# Designing a minibinder against a Bacillaceae DUF1694 protein

The target is a DUF1694 domain-containing protein from Bacillaceae, and the sequence used may cover only one domain of it.

Target sequence: MNVYEHILQQIYGKPQLLIDEKRLFLNAIYERVVIAITTEQLNSGKIYKAVLEEMEKDNDLRLWINGSKPYNQYAFYVQTAIKLGVPFTVVHSKRASPFGLVLATVSVPSNVNNPFIEDHHFHFDAEDVLEAS

The starting binder has 67 residues: MEIPFKIGKFVVHAIIDDDDDVTLDDLISMANQVIEIADDVGLSKKEKEKLIKKLVKIIKKYLKENQ

Computed backbone of the complex, before any changes:
Amino acid sequence: MNVYEHILQQIYGKPQLLIDEKRLFLNAIYERVVIAITTEQLNSGKIYKAVLEEMEKDNDLRLWINGSKPYNQYAFYVQTAIKLGVPFTVVHSKRASPFGLVLATVSVPSNVNNPFIEDHHFHFDAEDVLEAS
Amino acid sequence: MEIPFKIGKFVVHAIIDDDDDVTLDDLISMANQVIEIADDVGLSKKEKEKLIKKLVKIIKKYLKENQ
């Protein structure tokens, strides 16, 4: 099953789940997500160039960071955001999120159909997805 | 709870869920990450001292409110 489809069933099956959506996507609203990187993707040490390239394209972006992860996993994204003038927020929460960082628009929907990079590191624990709701 | 920190020209926000029983360990973890970011982006000693004073003030306020 596609993680996006699983997340949608948890979020849009209940009309009052916007708050749960924000916890899942590190305080971002799914409609505004440009790219979401899982905790496993962040831990892999691979630099996801797509995140950097999107930050270069647009000034209406914000980077949301999972504060439960060591800084060395996201340092390069933060350094790039600072260089480019992209605001970022470190989210420190006891509630699990399957995402290590989220790049999202500030003012408008992203118009992105699939914000996930489904490579070999694209993996979730089912508990992380369900508990984030 | 959303806590703004100035790091150079940027405002970094740390968000701690009020509904999730914030602990002293959570605040210390947040503080360490803020300091790591400040070190990595090359904040001056004066800027880091101001940041540390704010972090200490936040932790002290938490300890007072939770006793």

The site comprises the target's strand from Phe88 to His92, the loop after it, and a helical surface bearing Tyr71, Gln79 and Ile82. The binder's second strand pairs with the target strand, while its first helix lies against the helical surface.

All structures here, and the effect of every mutation, are computed rather than measured. Each variant is built on and compared with the best design so far, called the reference. Mutations are always in the binder.

## I16A

Ile16, on the binder's second strand, only grazes the target's His92. With alanine there, predicted binding is essentially unchanged, and the starting design remains the reference. Ala16 grazes His92 too, so the larger side chain seems to add little.

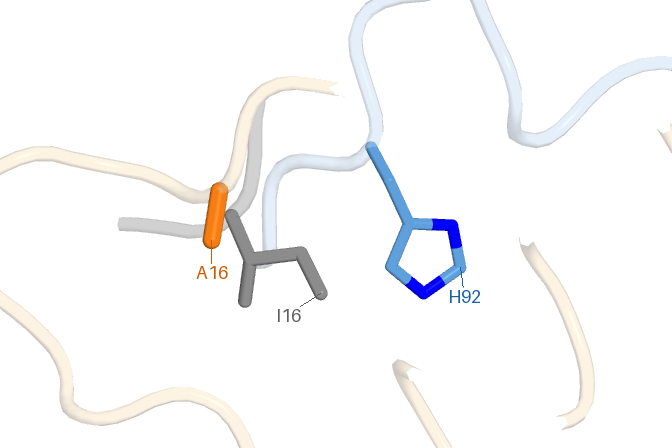
I16A beside the target's His92, with the old side chain gray, the new one orange and target residues blue. Only one of the repeated predictions is pictured each time, with dashes for its possible hydrogen bonds; the text counts only contacts that most of the models share.

## V12M

Val12, on the same strand, rests against the target's Phe88. Methionine makes predicted binding stronger, and this variant becomes the reference. Met12 has the same partner, so the contacts do not clearly explain the gain, though a longer, flexible side chain may fit the ring better. Elsewhere, binder Glu2 gains a salt bridge to target Arg62, and binder Asp26 loses one to target Lys94.

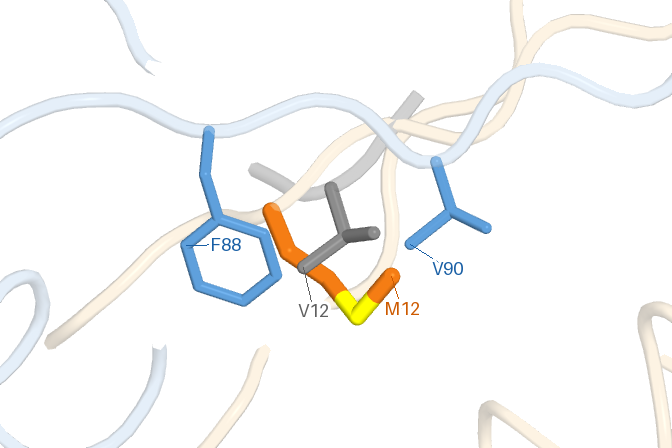
V12M with the target's Phe88 and Val90.

## A14V/D17L

Ala14 lightly brushes the target's Thr89 and Val90. Asp17, in the loop after the strand, hydrogen-bonds to target Ser93 and pairs with the backbone of His92. Predicted binding is stronger, and both mutations are carried forward.

Leu17 keeps the backbone bond and lies against the target's Arg23, Val91 and Ser93, while Val14 remains peripheral. Added nonpolar contact at 17 could help, as could valine's preference for strands, but the two effects cannot be separated.

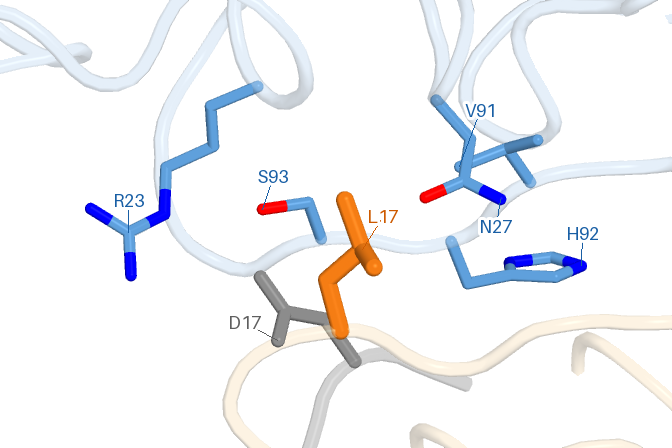
D17L among the target's Arg23, Asn27, Val91, His92 and Ser93.

## M12V/L17M

In the reference, Met12 contacts the target's Phe88 and Val90, and Leu17 contacts its Arg23, Val91 and Ser93. This pair gives weaker predicted binding and is dropped. Met17 retains leucine's partners and adds target Asn27, but Val12 no longer reaches Val90, and binder His13 and Ile37 lose their contacts with Phe88. Undoing V12M is a plausible cause, given its earlier benefit alone.

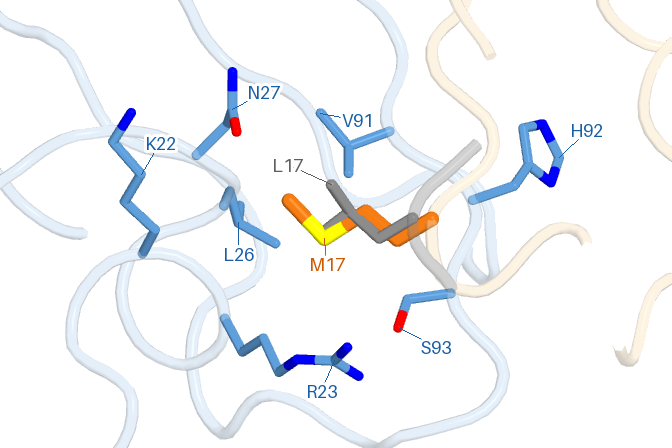
L17M with nearby target residues, including Arg23, Asn27, Val91 and Ser93.

## M12K/L17D

Met12, beside the target's Phe88 and Val90, becomes lysine, and Leu17, beside its Arg23, Val91 and Ser93, returns to aspartate. Predicted binding is much weaker. Lys12 touches only Phe88, and Asp17 only Ser93, with the backbone bond to His92 gone. A charge in the nonpolar patch and a shorter reach from the loop may both contribute.

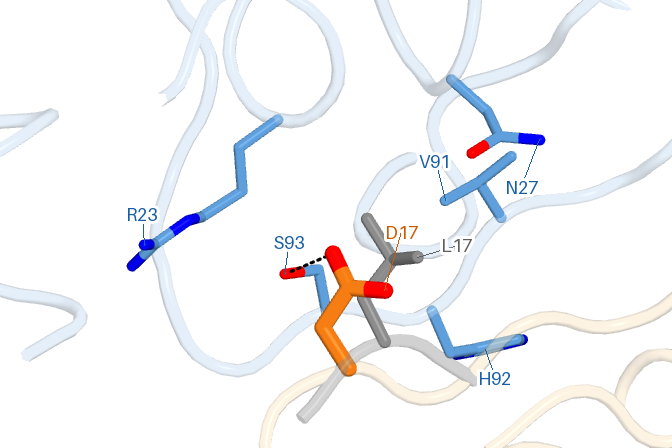
L17D near the target's Arg23, Val91, His92 and Ser93.

## V14L/D40I

Val14 sits at the margin of the target strand, while Asp40, on the binder's first helix, hydrogen-bonds to the target's Tyr71 and Gln79. The variant is far weaker in predicted binding. It has no reliable modelled pose from which to read contacts. Isoleucine cannot make aspartate's side-chain hydrogen bonds, a likely cost, although Leu14 may share the blame.

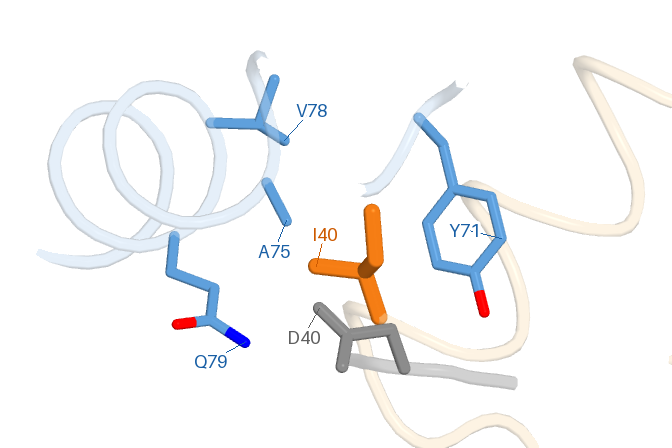
D40I with the target's Tyr71, Ala75, Val78 and Gln79.

## V11W/I15D/I37E

Val11 skims the target's Phe88. Ile15 contacts target Trp64 and Thr89 and makes backbone bonds to Val90 and His92, while Ile37, on the helix, sits against target Tyr71 and Phe88. Predicted binding becomes much weaker.

The binder shifts on the target. Asp15 loses the backbone bond to Val90, Glu37 exchanges its aromatic neighbors for a hydrogen bond to His92, and Trp11 stays marginal. Putting carboxylates at two hydrophobic positions probably disrupts the original fit.

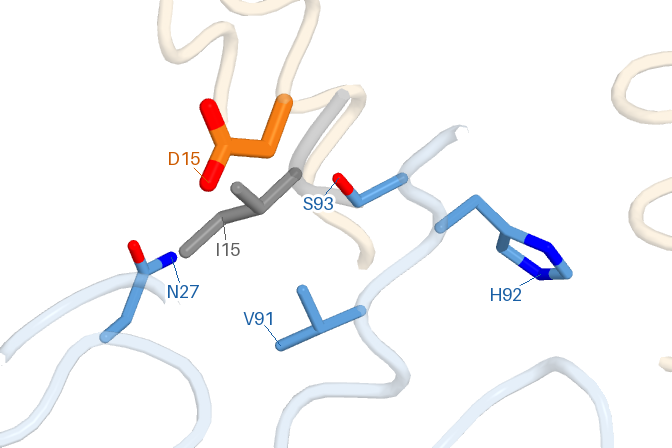
I15D near the target's Asn27, Val91, His92 and Ser93, with the old binder laid onto the new pose.

## I37L

Here Ile37, against the target's Tyr71 and Phe88, changes alone to its isomer. Predicted binding is weaker. Leu37 keeps both partners and adds target Ile82, but binder His13 loses its backbone bond to Phe88, and binder Gln33 its hydrogen bond to target Tyr74. The different branching may disturb how the helix and strand sit.

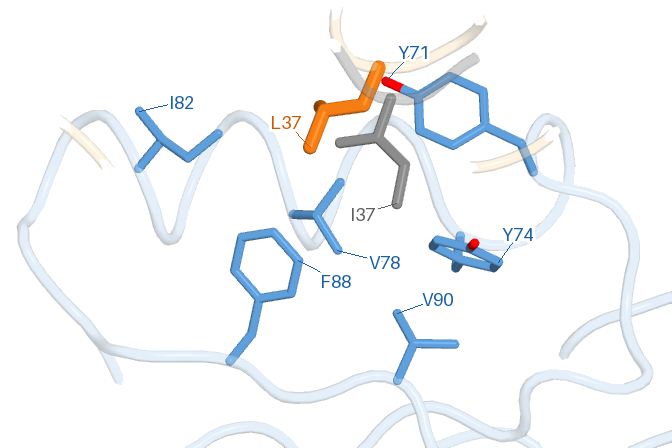
I37L among target residues including Tyr71, Tyr74, Ile82 and Phe88.

## I37V

Valine keeps the branching of Ile37, which spans the target's Tyr71 and Phe88, but has one carbon fewer. The result is weaker predicted binding, so isoleucine stays. Val37 touches Tyr71 but no longer Phe88. Together with I37L, this suggests that both length and shape matter here.

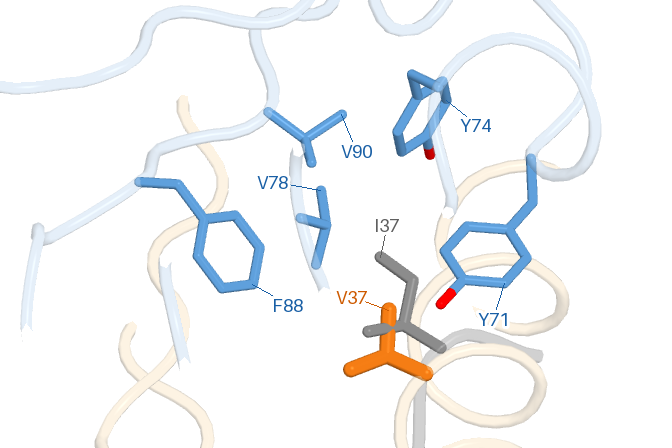
I37V with the target's Tyr71, Tyr74, Val78, Phe88 and Val90.

## D18E/I37H

Asp18, in the binder's loop, forms a salt bridge with the target's Arg23, and Ile37 contacts its Tyr71 and Phe88. Changing both leaves predicted binding far weaker. Glu18 switches to target Arg95. His37 hydrogen-bonds to Tyr71 and touches Ile82 and Phe88, but the bonds from binder His13 and Gln33 that vanished with I37L vanish again. A polar ring may fit poorly here, though Glu18's share is unknown.

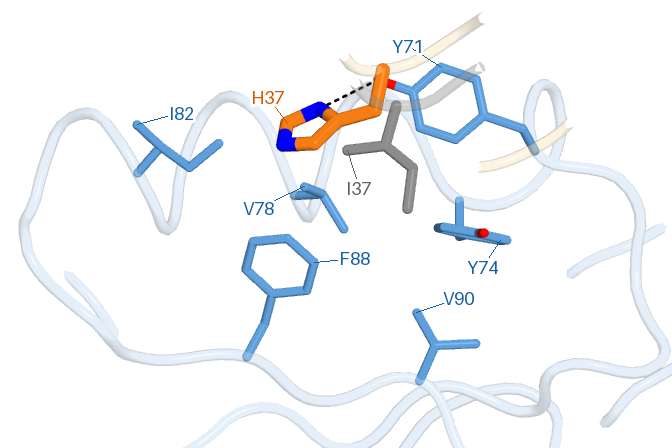
I37H among target residues including Tyr71, Tyr74, Ile82 and Phe88.

## F10Y/L17K

Phe10, on the second strand, has no consistent target contact in the reference, and Leu17 lies against the target's Arg23, Val91 and Ser93. Predicted binding is stronger, making this variant the new reference.

Tyr10 settles against the target's Ile82, Gly85, Val86 and Phe88 and hydrogen-bonds to the backbone of the latter two, so its hydroxyl may anchor the ring. Lys17 keeps Val91, Ser93 and the His92 backbone bond, and adds a hydrogen bond to target Asn27. Lysine offers both a hydrocarbon stem and a polar tip, which appears to suit this spot. Either mutation could drive the gain.

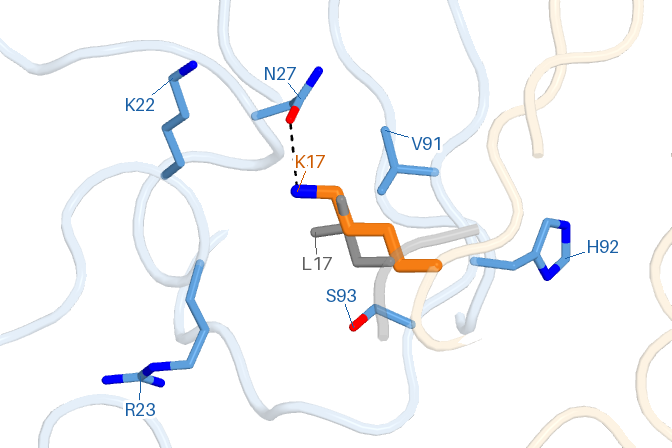
L17K with target residues including Asn27, Val91, His92 and Ser93.

## I15F/M30N

Ile15 touches the target's Thr89 and pairs with its strand, while Met30, on the helix, leans on target His92. Much weaker predicted binding follows. Phe15 loses its backbone bonds to Val90 and His92, and Asn30 hardly reaches His92. Binder Tyr10, His13 and Lys17 also lose hydrogen bonds. The bulky ring may pry the strands apart, with the loss of methionine's contact possibly adding to the cost.

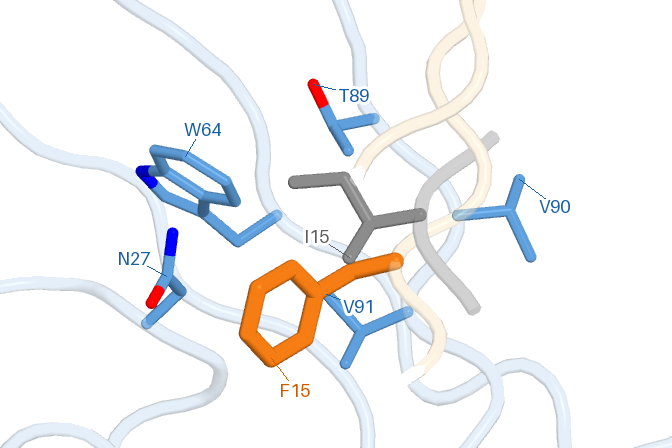
I15F with the target's Asn27, Trp64, Thr89, Val90 and Val91.

## D21N/E36D/I37S

Asp21, in the loop, is only just in contact with the target's Lys94. Glu36 and Ile37 both rest on target Tyr71, and Ile37 also on Phe88. Predicted binding is far weaker, and no dependable pose emerges. Shortening both helix residues probably uncovers Tyr71, and a penalty for small, polar serine would fit the other results at 37.

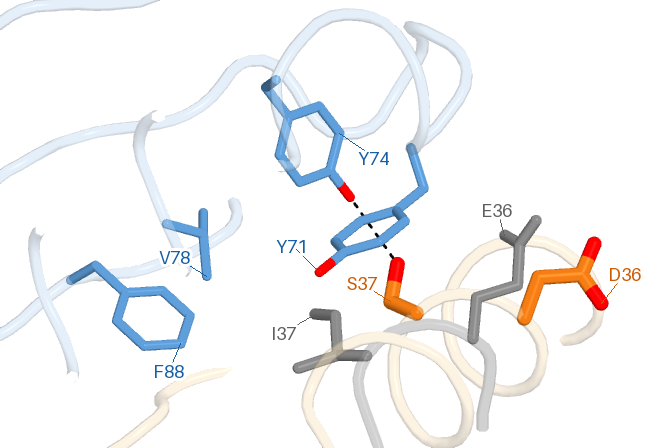
E36D and I37S with the target's Tyr71, Tyr74, Val78 and Phe88.

## Y10W/V14A/D21A

Tyr10 lies along the target's Ile82, Gly85, Val86 and Phe88, whereas Val14 and Asp21 only brush its strand and Lys94, respectively. Together these mutations make predicted binding much weaker. Trp10 hydrogen-bonds to the backbone of Ile82 and retains contact with Gly85, but gives up Val86 and Phe88. Both alanines remain peripheral. The larger ring may not fit tyrosine's position, and losing Val14 could also weaken the binder's strand.

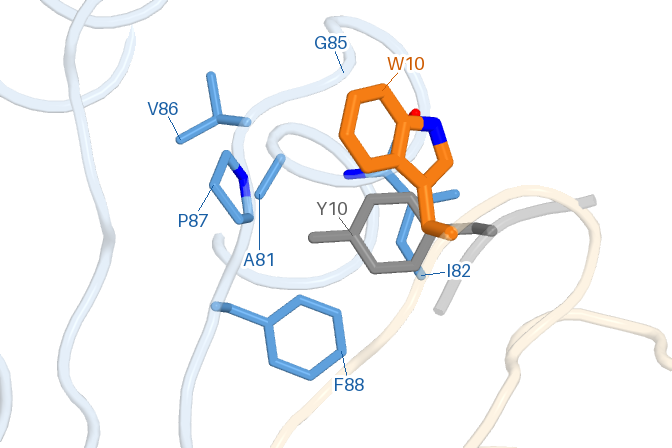
Y10W with target residues including Ile82, Gly85, Val86 and Phe88.

## Y10H/V14G/K17E

Tyr10 bonds to the target backbone at Val86 and Phe88, Val14 borders the target strand, and Lys17 bonds to target Asn27. This combination is much weaker in predicted binding. His10 keeps tyrosine's neighbors but not the bond to Phe88. Glu17 trades Asn27 for a salt bridge to target Arg23 and a hydrogen bond to Ser93. Since much of the interface survives, the contacts explain little of the drop; Gly14 may destabilize the strand, as glycine often does.

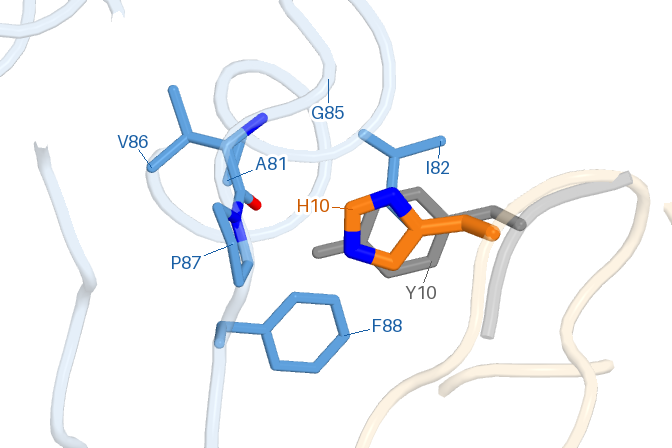
Y10H with target residues including Ile82, Gly85, Val86 and Phe88.

## H13E/I16Q

His13 pairs with the target backbone at Phe88 and Val90 and rests on Thr89, while Ile16 grazes target His92. Predicted binding turns out far weaker, with no trustworthy pose. Because position 16 tolerated alanine, Glu13 is the likelier cause, perhaps by placing a charge beside the paired strands, but neither mutation is tested alone.

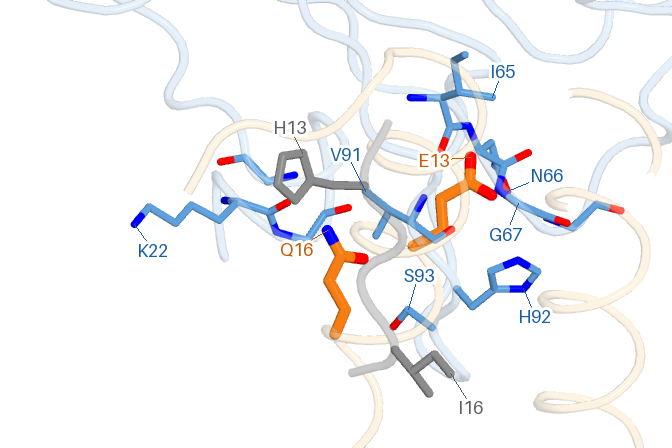
H13E/I16Q laid onto the reference pose, with target residues including Arg23, Asn27, Val91 and His92.

## D21E

Asp21 makes only glancing contact with the target's Lys94. Lengthening it to glutamate leaves predicted binding about the same, and the reference keeps aspartate. Glu21 has the same charge and the same slight contact, as expected for a position at the rim.

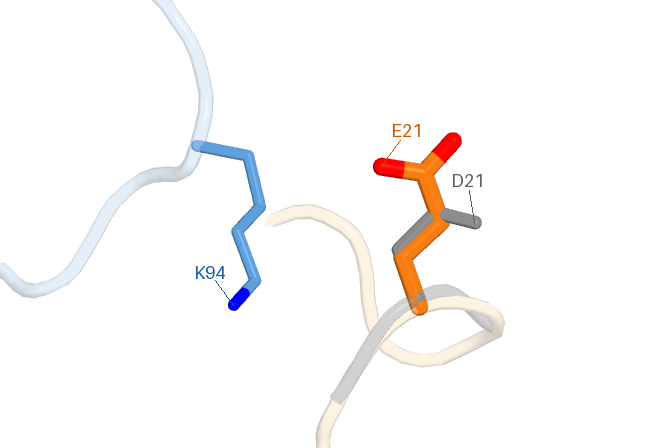
D21E beside the target's Lys94.

## Y10L/M12W/H13V

Tyr10, Met12 and His13 all engage the target's Phe88, with Tyr10 also reaching Ile82, Gly85 and Val86, and His13 reaching Thr89 and Val90. Replacing all three gives much weaker predicted binding. Trp12 and Val13 preserve their predecessors' contacts, but Leu10 touches only Ile82. Losing tyrosine's ring and hydrogen bonds is the most visible explanation, although tryptophan's bulk may also count.

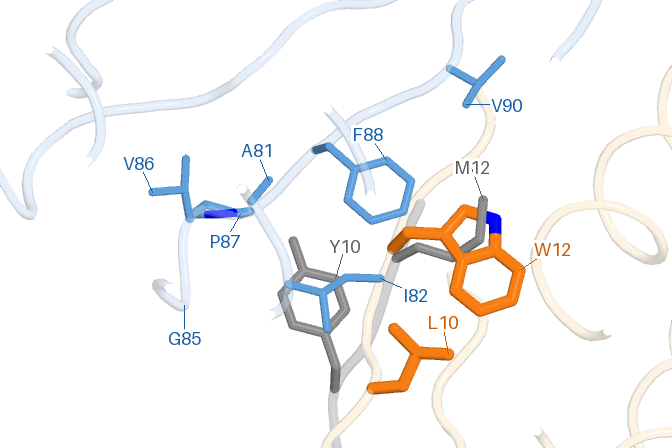
Y10L and M12W with target residues including Ile82, Val86, Phe88 and Val90.

## I7L/I15L/V22M

Ile7, on the binder's first strand, skims the target's Ile82. Ile15 contacts target Thr89 and pairs with Val90 and His92, and Val22, in the loop, has no lasting target contact. Predicted binding is stronger, and all three mutations are kept.

Leu15 preserves the backbone pairing and now lies against the target's Asn27 and Val91. Met22 reaches target His92 and Lys94, while Leu7 stays marginal. Binder Glu2 and Asp19 gain salt bridges to target Arg62 and Arg95, respectively, and binder Asp20 bonds to target Ser93. Fuller packing around the end of the target strand may explain the gain, though no single mutation can be credited.

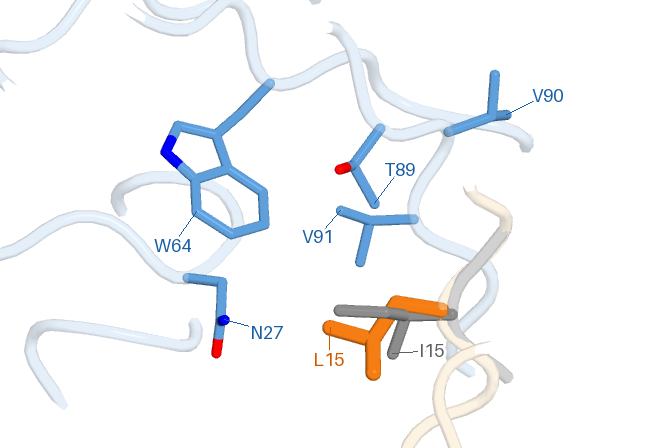
I15L with the target's Asn27, Trp64, Thr89, Val90 and Val91.

## The resulting design

This last variant is the best overall, with a confidently modelled interface and much stronger predicted binding than the start. It carries I7L/F10Y/V12M/A14V/I15L/D17K/V22M.

Final sequence: MEIPFKLGKYVMHVLIKDDDDMTLDDLISMANQVIEIADDVGLSKKEKEKLIKKLVKIIKKYLKENQ

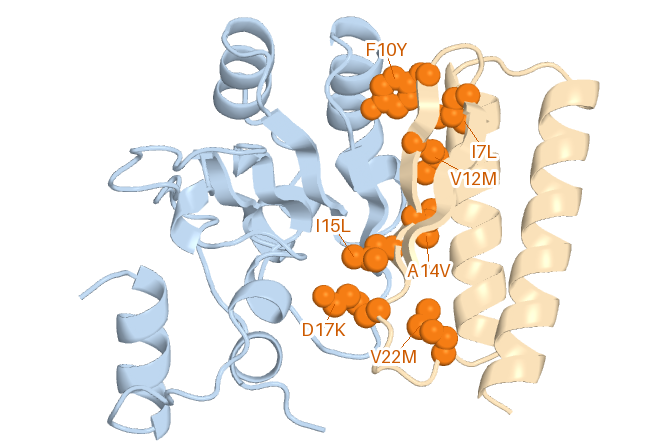
The final complex, with the target pale blue, the binder pale orange and side chains that differ from the start as orange spheres.

## What the predictions favor

The predictions favor a binder strand that pairs with the target's Phe88, Val90 and His92, through the backbone of binder positions 13, 15 and 17. Preferred side chains are tyrosine at 10, for packing and bonds to the target backbone, methionine at 12 against target Phe88, histidine at 13, and leucine or isoleucine at 15. Position 17 suits a side chain with enough hydrocarbon to cover target Val91, with lysine also reaching Asn27.

On the binder's helix, isoleucine at 37 bridges the target's Tyr71 and Phe88, and even leucine or valine weakens predicted binding. Around it, binder Gln33 and Asp40 supply hydrogen bonds and Glu36 covers Tyr71. Binder Met22 and Met30 meet target His92, while acidic residues at 2, 19 and 26 complement the target's Arg62, Arg95 and Lys94.

The changes to avoid are charges at binder positions 12, 13, 15 and 37, an aromatic ring at 15, glycine at 14, and loss of Tyr10 or Asp40. These warnings come from combined mutations, so they are less certain than the single-mutation evidence for Met12 and Ile37. Positions 16 and 21 tolerate alanine and glutamate, respectively, with no clear change in predicted binding.